# Nanobody variants against a HicA family toxin

Target, a bacterial HicA family toxin from a type II toxin-antitoxin system: MKVWRLLAKAIRGPGSCRFAEIQILVEALGFRLSRVAGSHHIYTHPGIPEIVNLQDVKGMAKAYQVRQVLKLMRRYNLTLESHE

Starting nanobody (VHH): EVQLVESGGGVVQPGGSLRLSCAASGFTLGNYFMYWYRQAAGIERELIAAIFLLGITHYVDSVKGRFTISRDNSENTMYLQMNSLRAEDTGLYYCARDSGDSLEVTDSADDIDSWGQGTLVTVSS

The predicted pose of the binder on its target:
């Protein structure tokens, strides 16, 4: 599945995304997993002071966390990373 | 009646610039995912740029950094600014509207419910 399809899905339905899908999306936006604490997966981005916290709830991502990723994407004008 | 009308195509030299316009009628452009597709001779239409809700955009690798998609909601018009044009950019350029009814989105034309007629861009020395 191409990553821009995951982006489109997250924009259209933040509450309908699987946790694994949002992990792929944030990595494509340049975030990298920093640590895991229980269900919390903490991602950082070298150009952004904010962190992203993602939680796996029975395989699904939390809608508000997906919306926060999208807000950061817009605020910092992030784009999907290319495959080489 | 939903209509999309492209304009702004033409003949340019390599390295040149063009700005394409897609005027929409019969719907509010800002409420839909909108796309630019390109069709070279003998090839299926390919997605080149998308503008989603909230102003979030996406570009395919071949145009990233050279093309900019945007829209002006007061004019109900979408634009494609094309810079540093190359011979491989030659083709028919279509604007397209996503149906908006599915959580599944493809990178093919399967979810498009409206197309414009296309505007021809020719990049030649």
């Amino acid at each position: 599945m191409k990553v821009w399809r995951l982006l489109a899905k997250a924009i259209r339905g933040p509450g309908s995304c699987r946790f694994a899908e949002i992990q792929i999306l944030v990595e494509a936006l340049g975030f990298r997993l920093s640590r895991v604490a229980g269900s919390h997966h903490i991602y950082t981005h070298p150009g952004i002071p904010e962190i992203v916290n993602l939680q796996d709830v029975k395989g699904m991502a939390k809608a508000y966390q997906v919306r926060q990723v999208l807000k950061l994407m817009r605020r910092y004008n992030l784009t999907l990373e290319s495959h080489e | 009646e939903v209509q999309l009308v492209e304009s702004g195509g033409g003949v340019v030299q390599p390295g040149g610039s063009l700005r394409l316009s897609c005027a929409a009628s019969g719907f509010t452009l800002g409420n839909y995912f909108m796309y630019w597709y390109r069709q070279a001779a003998g090839i299926e239409r390919e997605l080149i740029a998308a503008i989603f809700l909230l102003g979030i955009t996406h570009y395919v690798d071949s145009v990233k950094g050279r093309f900019t998609i945007s829209r002006d909601n007061s004019e109900n018009t979408m634009y494609l600014q094309m810079n540093s044009l190359r011979a491989e950019d030659t083709g028919l350029y279509y604007c397209a509207r996503d149906s908006g009814d599915s959580l599944e989105v493809t990178d093919s034309a399967d979810d498009i419910d409206s197309w414009g007629q296309g505007t021809l861009v020719t990049v030649s020395s």

The site centers on the target's N-terminal helix, which presents hydrophobic W4, L7, A8 and I11 alongside positively charged R5 and R12. Target L70, M73 and R74 add another helical surface, and K2, L80 and S82 lie in loops. Numbering is sequential along each chain and follows no antibody scheme.

All structures and outcomes here are computed predictions, plausible but not verified by measurement. Each variant is made from and compared with the working design, the best design so far. Edits always name binder residues.

## F33Y

Basically, F33Y pushes predicted binding sharply downward. In CDR1, F33 rests against target A8, I11 and R12, whereas the tyrosine variant has no reliable pose. There may be no room for a hydroxyl at the tip of the rigid ring.

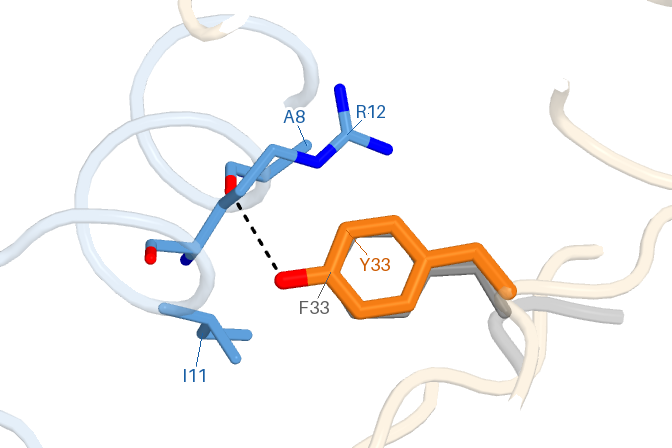
F33Y is shown with the old side chain gray, the new one orange, and target A8, I11 and R12 blue. Each close-up shows one of several predicted models, with close polar atoms joined by dashes; only those that persist from model to model count as bonds in the text.

## D98W

D98W, applied to this binder, yields a much looser predicted complex. D98 in CDR3 forms a salt bridge with target R12, and with tryptophan the binder's placement becomes uncertain. Lost charge pairing and added bulk could both contribute.

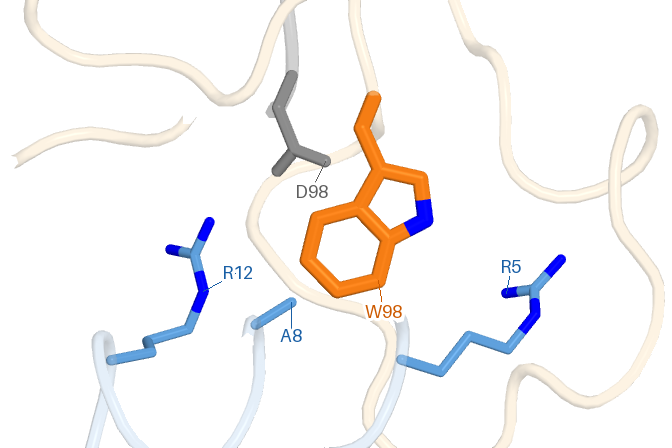
D98W is shown with target R5, A8 and R12.

## D107F

In this model, D107F appears to leave the binder far worse at binding. D107 in CDR3 lies against target K2 and pairs with its charge. Phenylalanine cannot form that salt bridge, which may be why the variant finds no convincing pose.

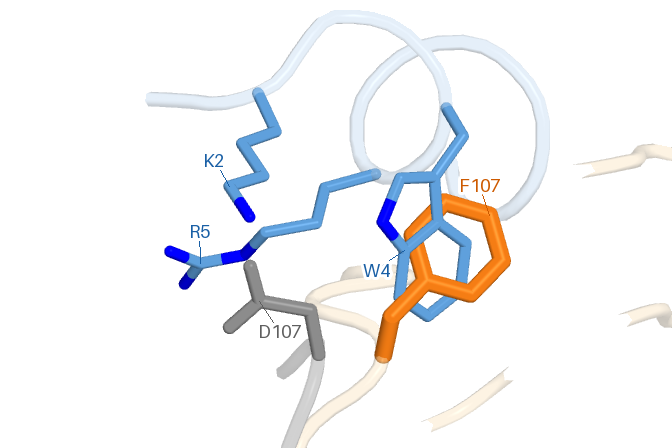
D107F is overlaid on the earlier pose beside target K2, W4 and R5.

## H58L

Taken on its own, H58L is predicted to strongly disfavor binding. H58 in CDR2 packs against target W4, while the leucine variant cannot be placed reliably. A flat ring may suit the tryptophan better than a branched side chain does.

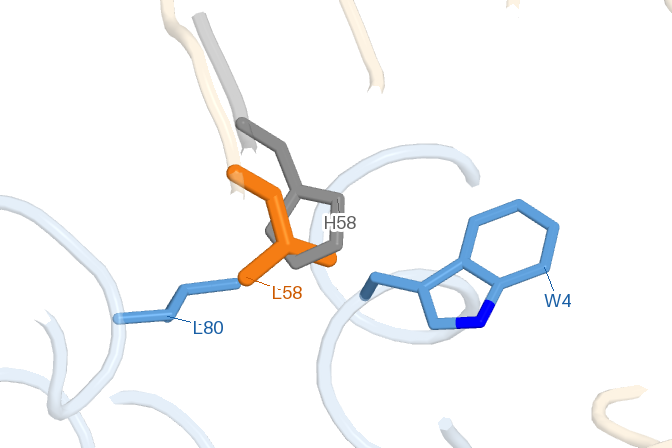
H58L is shown with target W4 and L80.

## I56Y

When I56Y is introduced, the modelled complex is weaker. I56 in CDR2 sits among target L7, I11, L70 and M73. The variant's pose is uncertain, but tyrosine is plausibly too large or too polar for this hydrophobic patch.

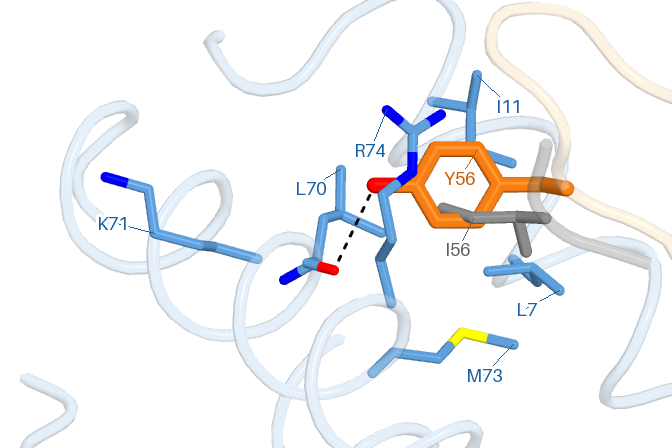
I56Y is shown with target L7, I11, L70, M73 and R74.

## F33Q

Basically, F33Q pushes predicted binding upward, and it enters the working design. Glutamine keeps the ring's contact with target I11 and replaces its packing on A8 and R12 with a hydrogen bond to the A8 backbone. A slim, flexible polar group seems to fit this spot better than an aromatic ring.

Elsewhere, binder L54 gains contact with target I11, and binder H58 with target L80. Binder I56, L103 and D107 lose their packing on target L7, R12 and K2, respectively.

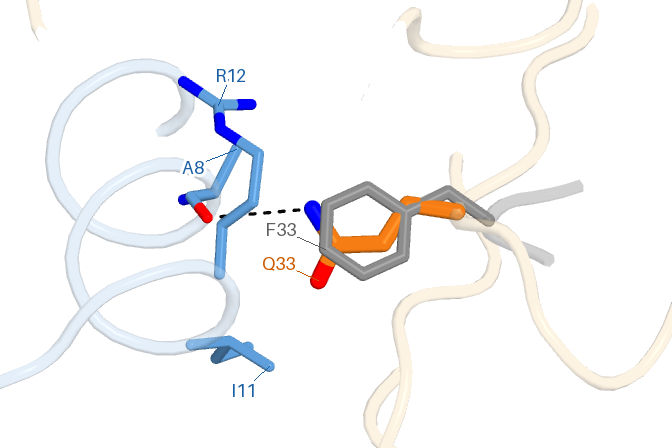
F33Q is shown with target A8, I11 and R12.

## L53F

L53F, applied to the working design, is expected to yield a much looser binder. L53 in CDR2 touches target I11, and no dependable pose emerges with phenylalanine. Other binder residues already gather around that isoleucine, so the ring may crowd them.

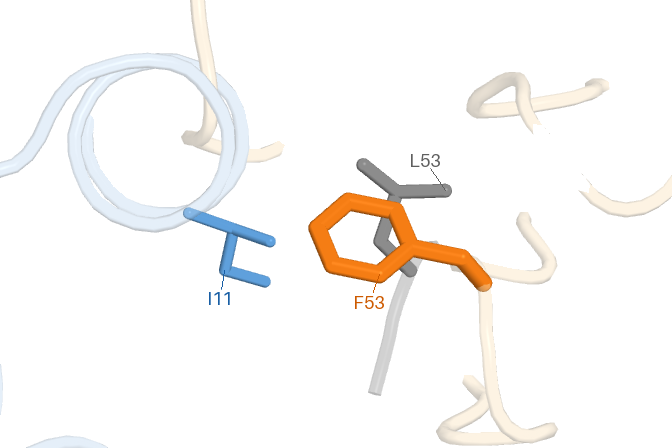
L53F is overlaid on the earlier pose beside target I11.

## L54W

In this model, L54W appears to leave the binder worse at binding. L54 in CDR2 packs against target I11, L70 and R74, and its backbone hydrogen-bonds to R74. Tryptophan keeps only the L70 and R74 packing, suggesting that its bulk stops the loop from seating closely.

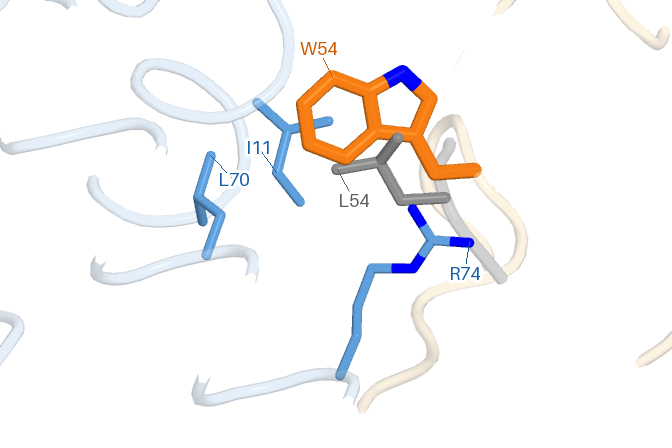
L54W is shown with target I11, L70 and R74.

## E104L

Taken on its own, E104L appears to heavily disfavor binding in the model. E104 in CDR3 only grazes target R12, yet the leucine variant has no settled pose. The contacts do not explain so large a loss, though negative charge may help near this basic surface.

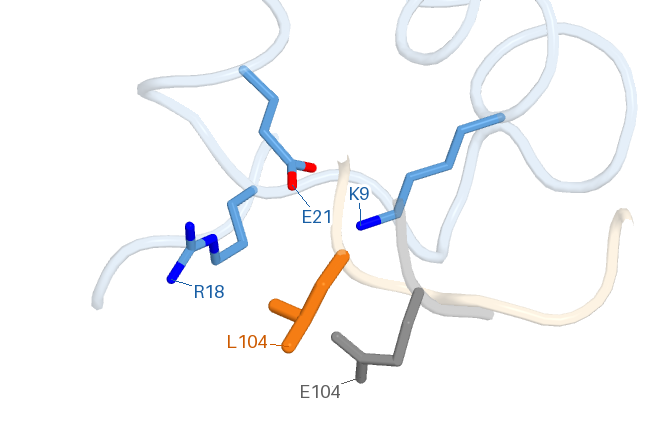
E104L is shown with target K9, R18 and E21.

## D111E

When D111E is introduced, the predicted complex is far weaker. D111 in CDR3 forms a salt bridge with target R5. Glutamate carries the same charge on a longer side chain, yet the pose becomes unreliable. The cause is unclear, but keeping the charge is evidently not enough.

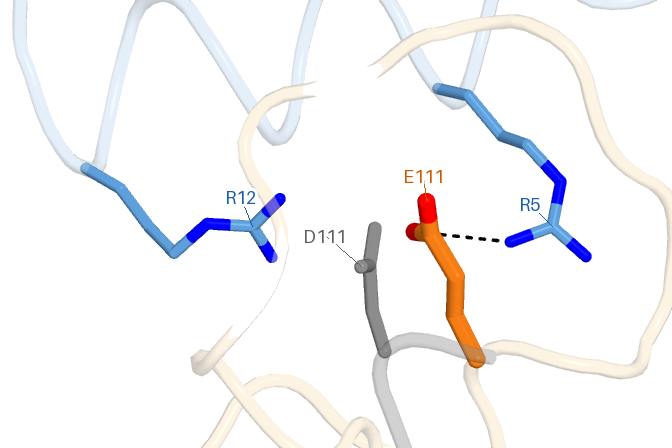
D111E is shown with target R5 and R12.

## Y35A

Basically, Y35A sends computed binding steeply downward. Y35 in CDR1 leans on target W4, and the alanine variant has no well-defined placement. A methyl group probably cannot reproduce the tyrosine's fit against the indole ring.

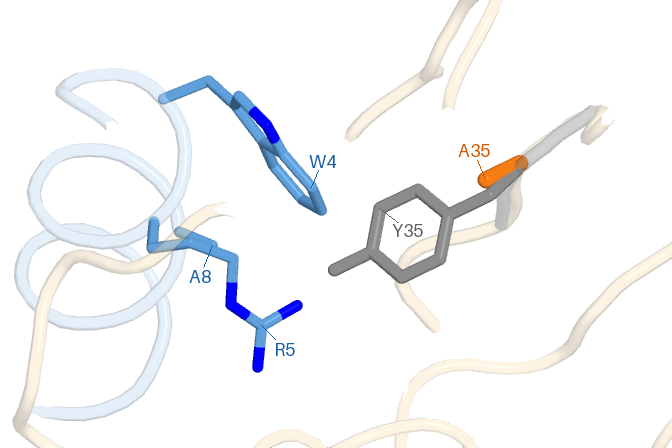
Y35A is overlaid on the earlier pose beside target W4, R5 and A8.

## D111F

D111F, applied to this binder, yields a tighter predicted complex and joins F33Q in the working design. The salt bridge to target R5 gives way to packing against both W4 and R5. Covering the tryptophan and the long arginine side chain with a ring seems to be worth more here than pairing charges.

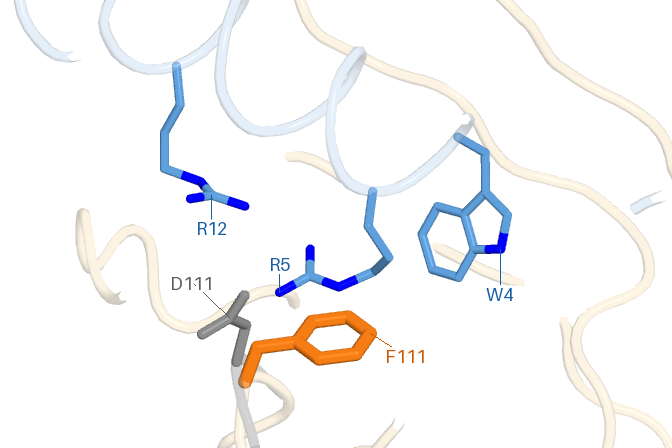
D111F is shown with target W4, R5 and R12.

## V105Y

In this model, V105Y appears to leave the binder better at binding, and it is carried forward. V105 in CDR3 touches target M1, R5, L6 and K9. Tyrosine instead lies along target R5, A8 and K9, hydrogen-bonds to R12, and makes a backbone hydrogen bond to R5.

Target R12 also gains packing from binder Q33 and L103 and a backbone hydrogen bond from binder G100. The tyrosine's reach and polar tip may help organize the binder around this arginine.

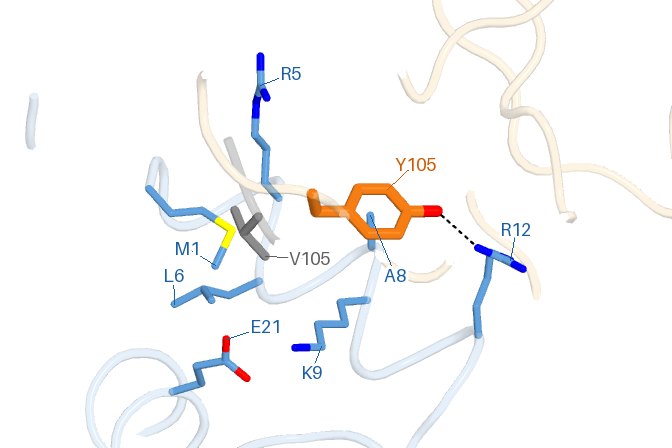
V105Y is shown with target M1, R5, L6, A8, K9 and R12.

## Y35W

Taken on its own, Y35W is predicted to greatly disfavor binding. Tryptophan still meets target W4, but the pose shifts, perhaps to accommodate the larger ring. Binder Q33, A50 and H58 gain packing on target A8, W4 and L7, respectively. That apparently cannot offset the losses: backbone hydrogen bonds from binder L54 to target R74 and from binder S102 to target R12, plus binder Q33's packing on R12.

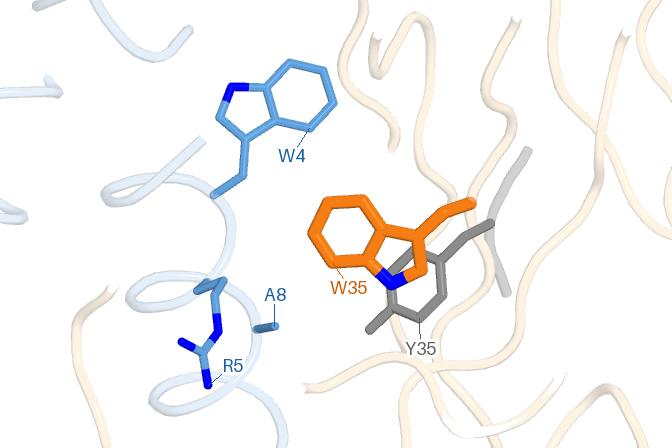
Y35W is shown with target W4, R5 and A8.

## F111Y

When F111Y is introduced, the computed complex is weaker. Either ring packs against target W4 and R5, and the losses occur elsewhere. Target R12 loses its contact with binder Q33 and its hydrogen bond with binder Y105, while binder L103 leaves target G13. The added hydroxyl may nudge CDR3 out of position.

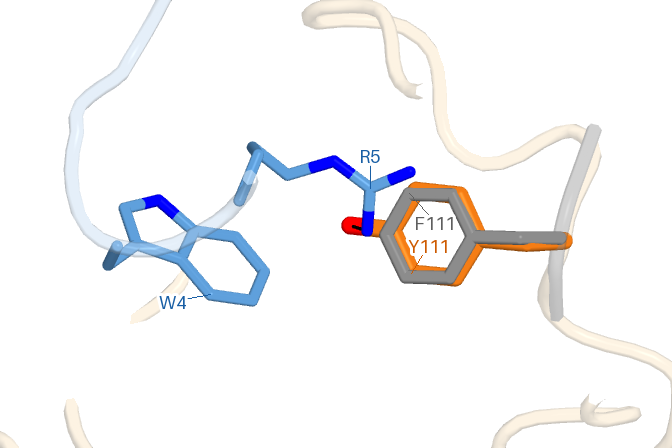
F111Y is shown with target W4 and R5.

## L103D

Basically, L103D pushes predicted binding downward. L103 in CDR3 covers target R12 and G13, while aspartate makes no lasting contact despite the nearby positive charge. Binder Q33 and G100 also lose their contacts with target R12, and binder Y105 its backbone hydrogen bond to target R5. Leucine's packing probably steadies the loop.

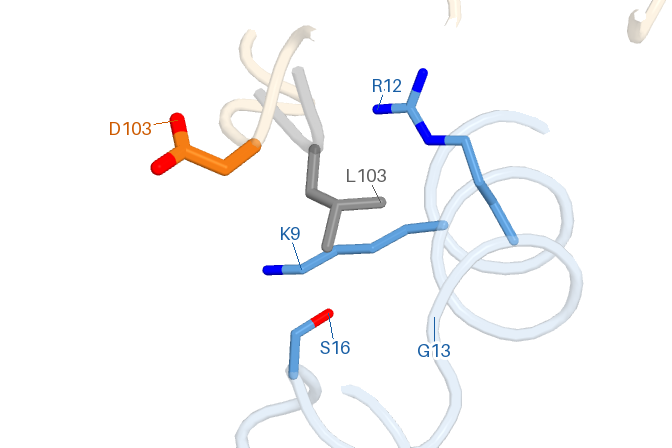
L103D is shown with target K9, R12, G13 and S16.

## D98F

In this model, D98F appears to leave the binder far worse at binding. Phenylalanine cannot keep the salt bridge to target R12, and no trustworthy pose results. Together with D98W, this suggests a need for a small acidic residue, although neither edit separates charge from size.

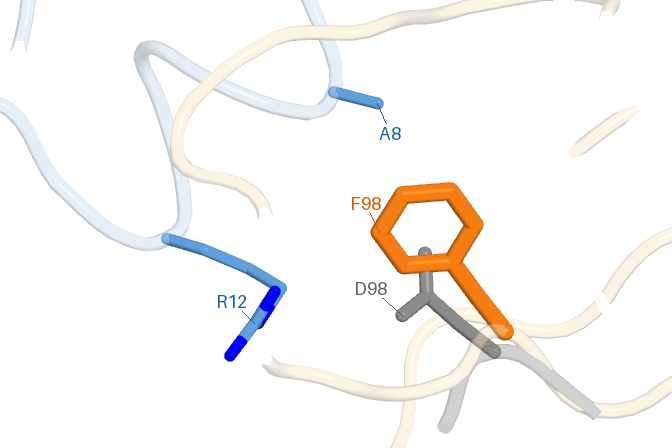
D98F is overlaid on the earlier pose beside target A8 and R12.

## F33Q, D111F and V105Y together

The best design of the series carries F33Q, D111F and V105Y. It is predicted to bind far better than the starting nanobody, and its interface is modelled with confidence.

Final sequence: EVQLVESGGGVVQPGGSLRLSCAASGFTLGNYQMYWYRQAAGIERELIAAIFLLGITHYVDSVKGRFTISRDNSENTMYLQMNSLRAEDTGLYYCARDSGDSLEYTDSADFIDSWGQGTLVTVSS

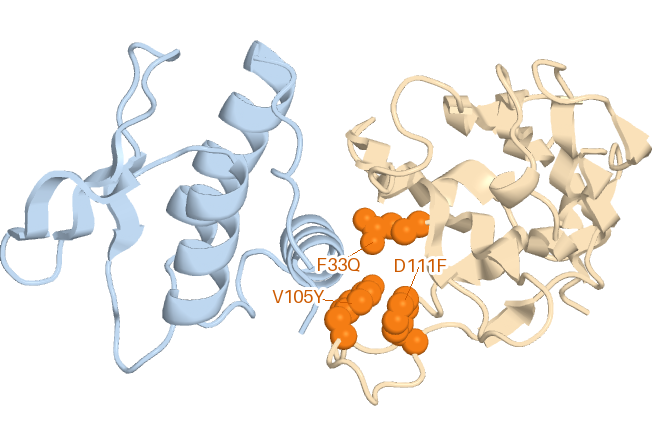
The final complex is shown with the target pale blue, the binder pale orange, and side chains that differ from the start as orange spheres.

## What this target wants from a binder

The predictions favor closely fitted rings around target W4, supplied by binder Y35, F52, H58 and F111 with help from framework L47. At the patch around target I11 and R74, they favor aliphatic residues at binder positions 53, 54 and 56, with the L54 backbone hydrogen-bonded to target R74.

Around target R12, the preferred arrangement combines binder D98's salt bridge, Y105's hydrogen bond, backbone bonds from G100 and S102, and packing from L103. Binder position 33 does best with glutamine, which reaches the backbone of target A8. Acidic residues at binder positions 104 and 107 fare much better than the hydrophobic replacements tried.

The predictions argue against aromatic side chains at binder positions 33, 53, 54, 56, 98 and 107, against shrinking or enlarging Y35, and against leucine at 58 or an added hydroxyl at 111. A nearby target arginine does not always call for an acid: at binder positions 103 and 111, nonpolar packing is favored.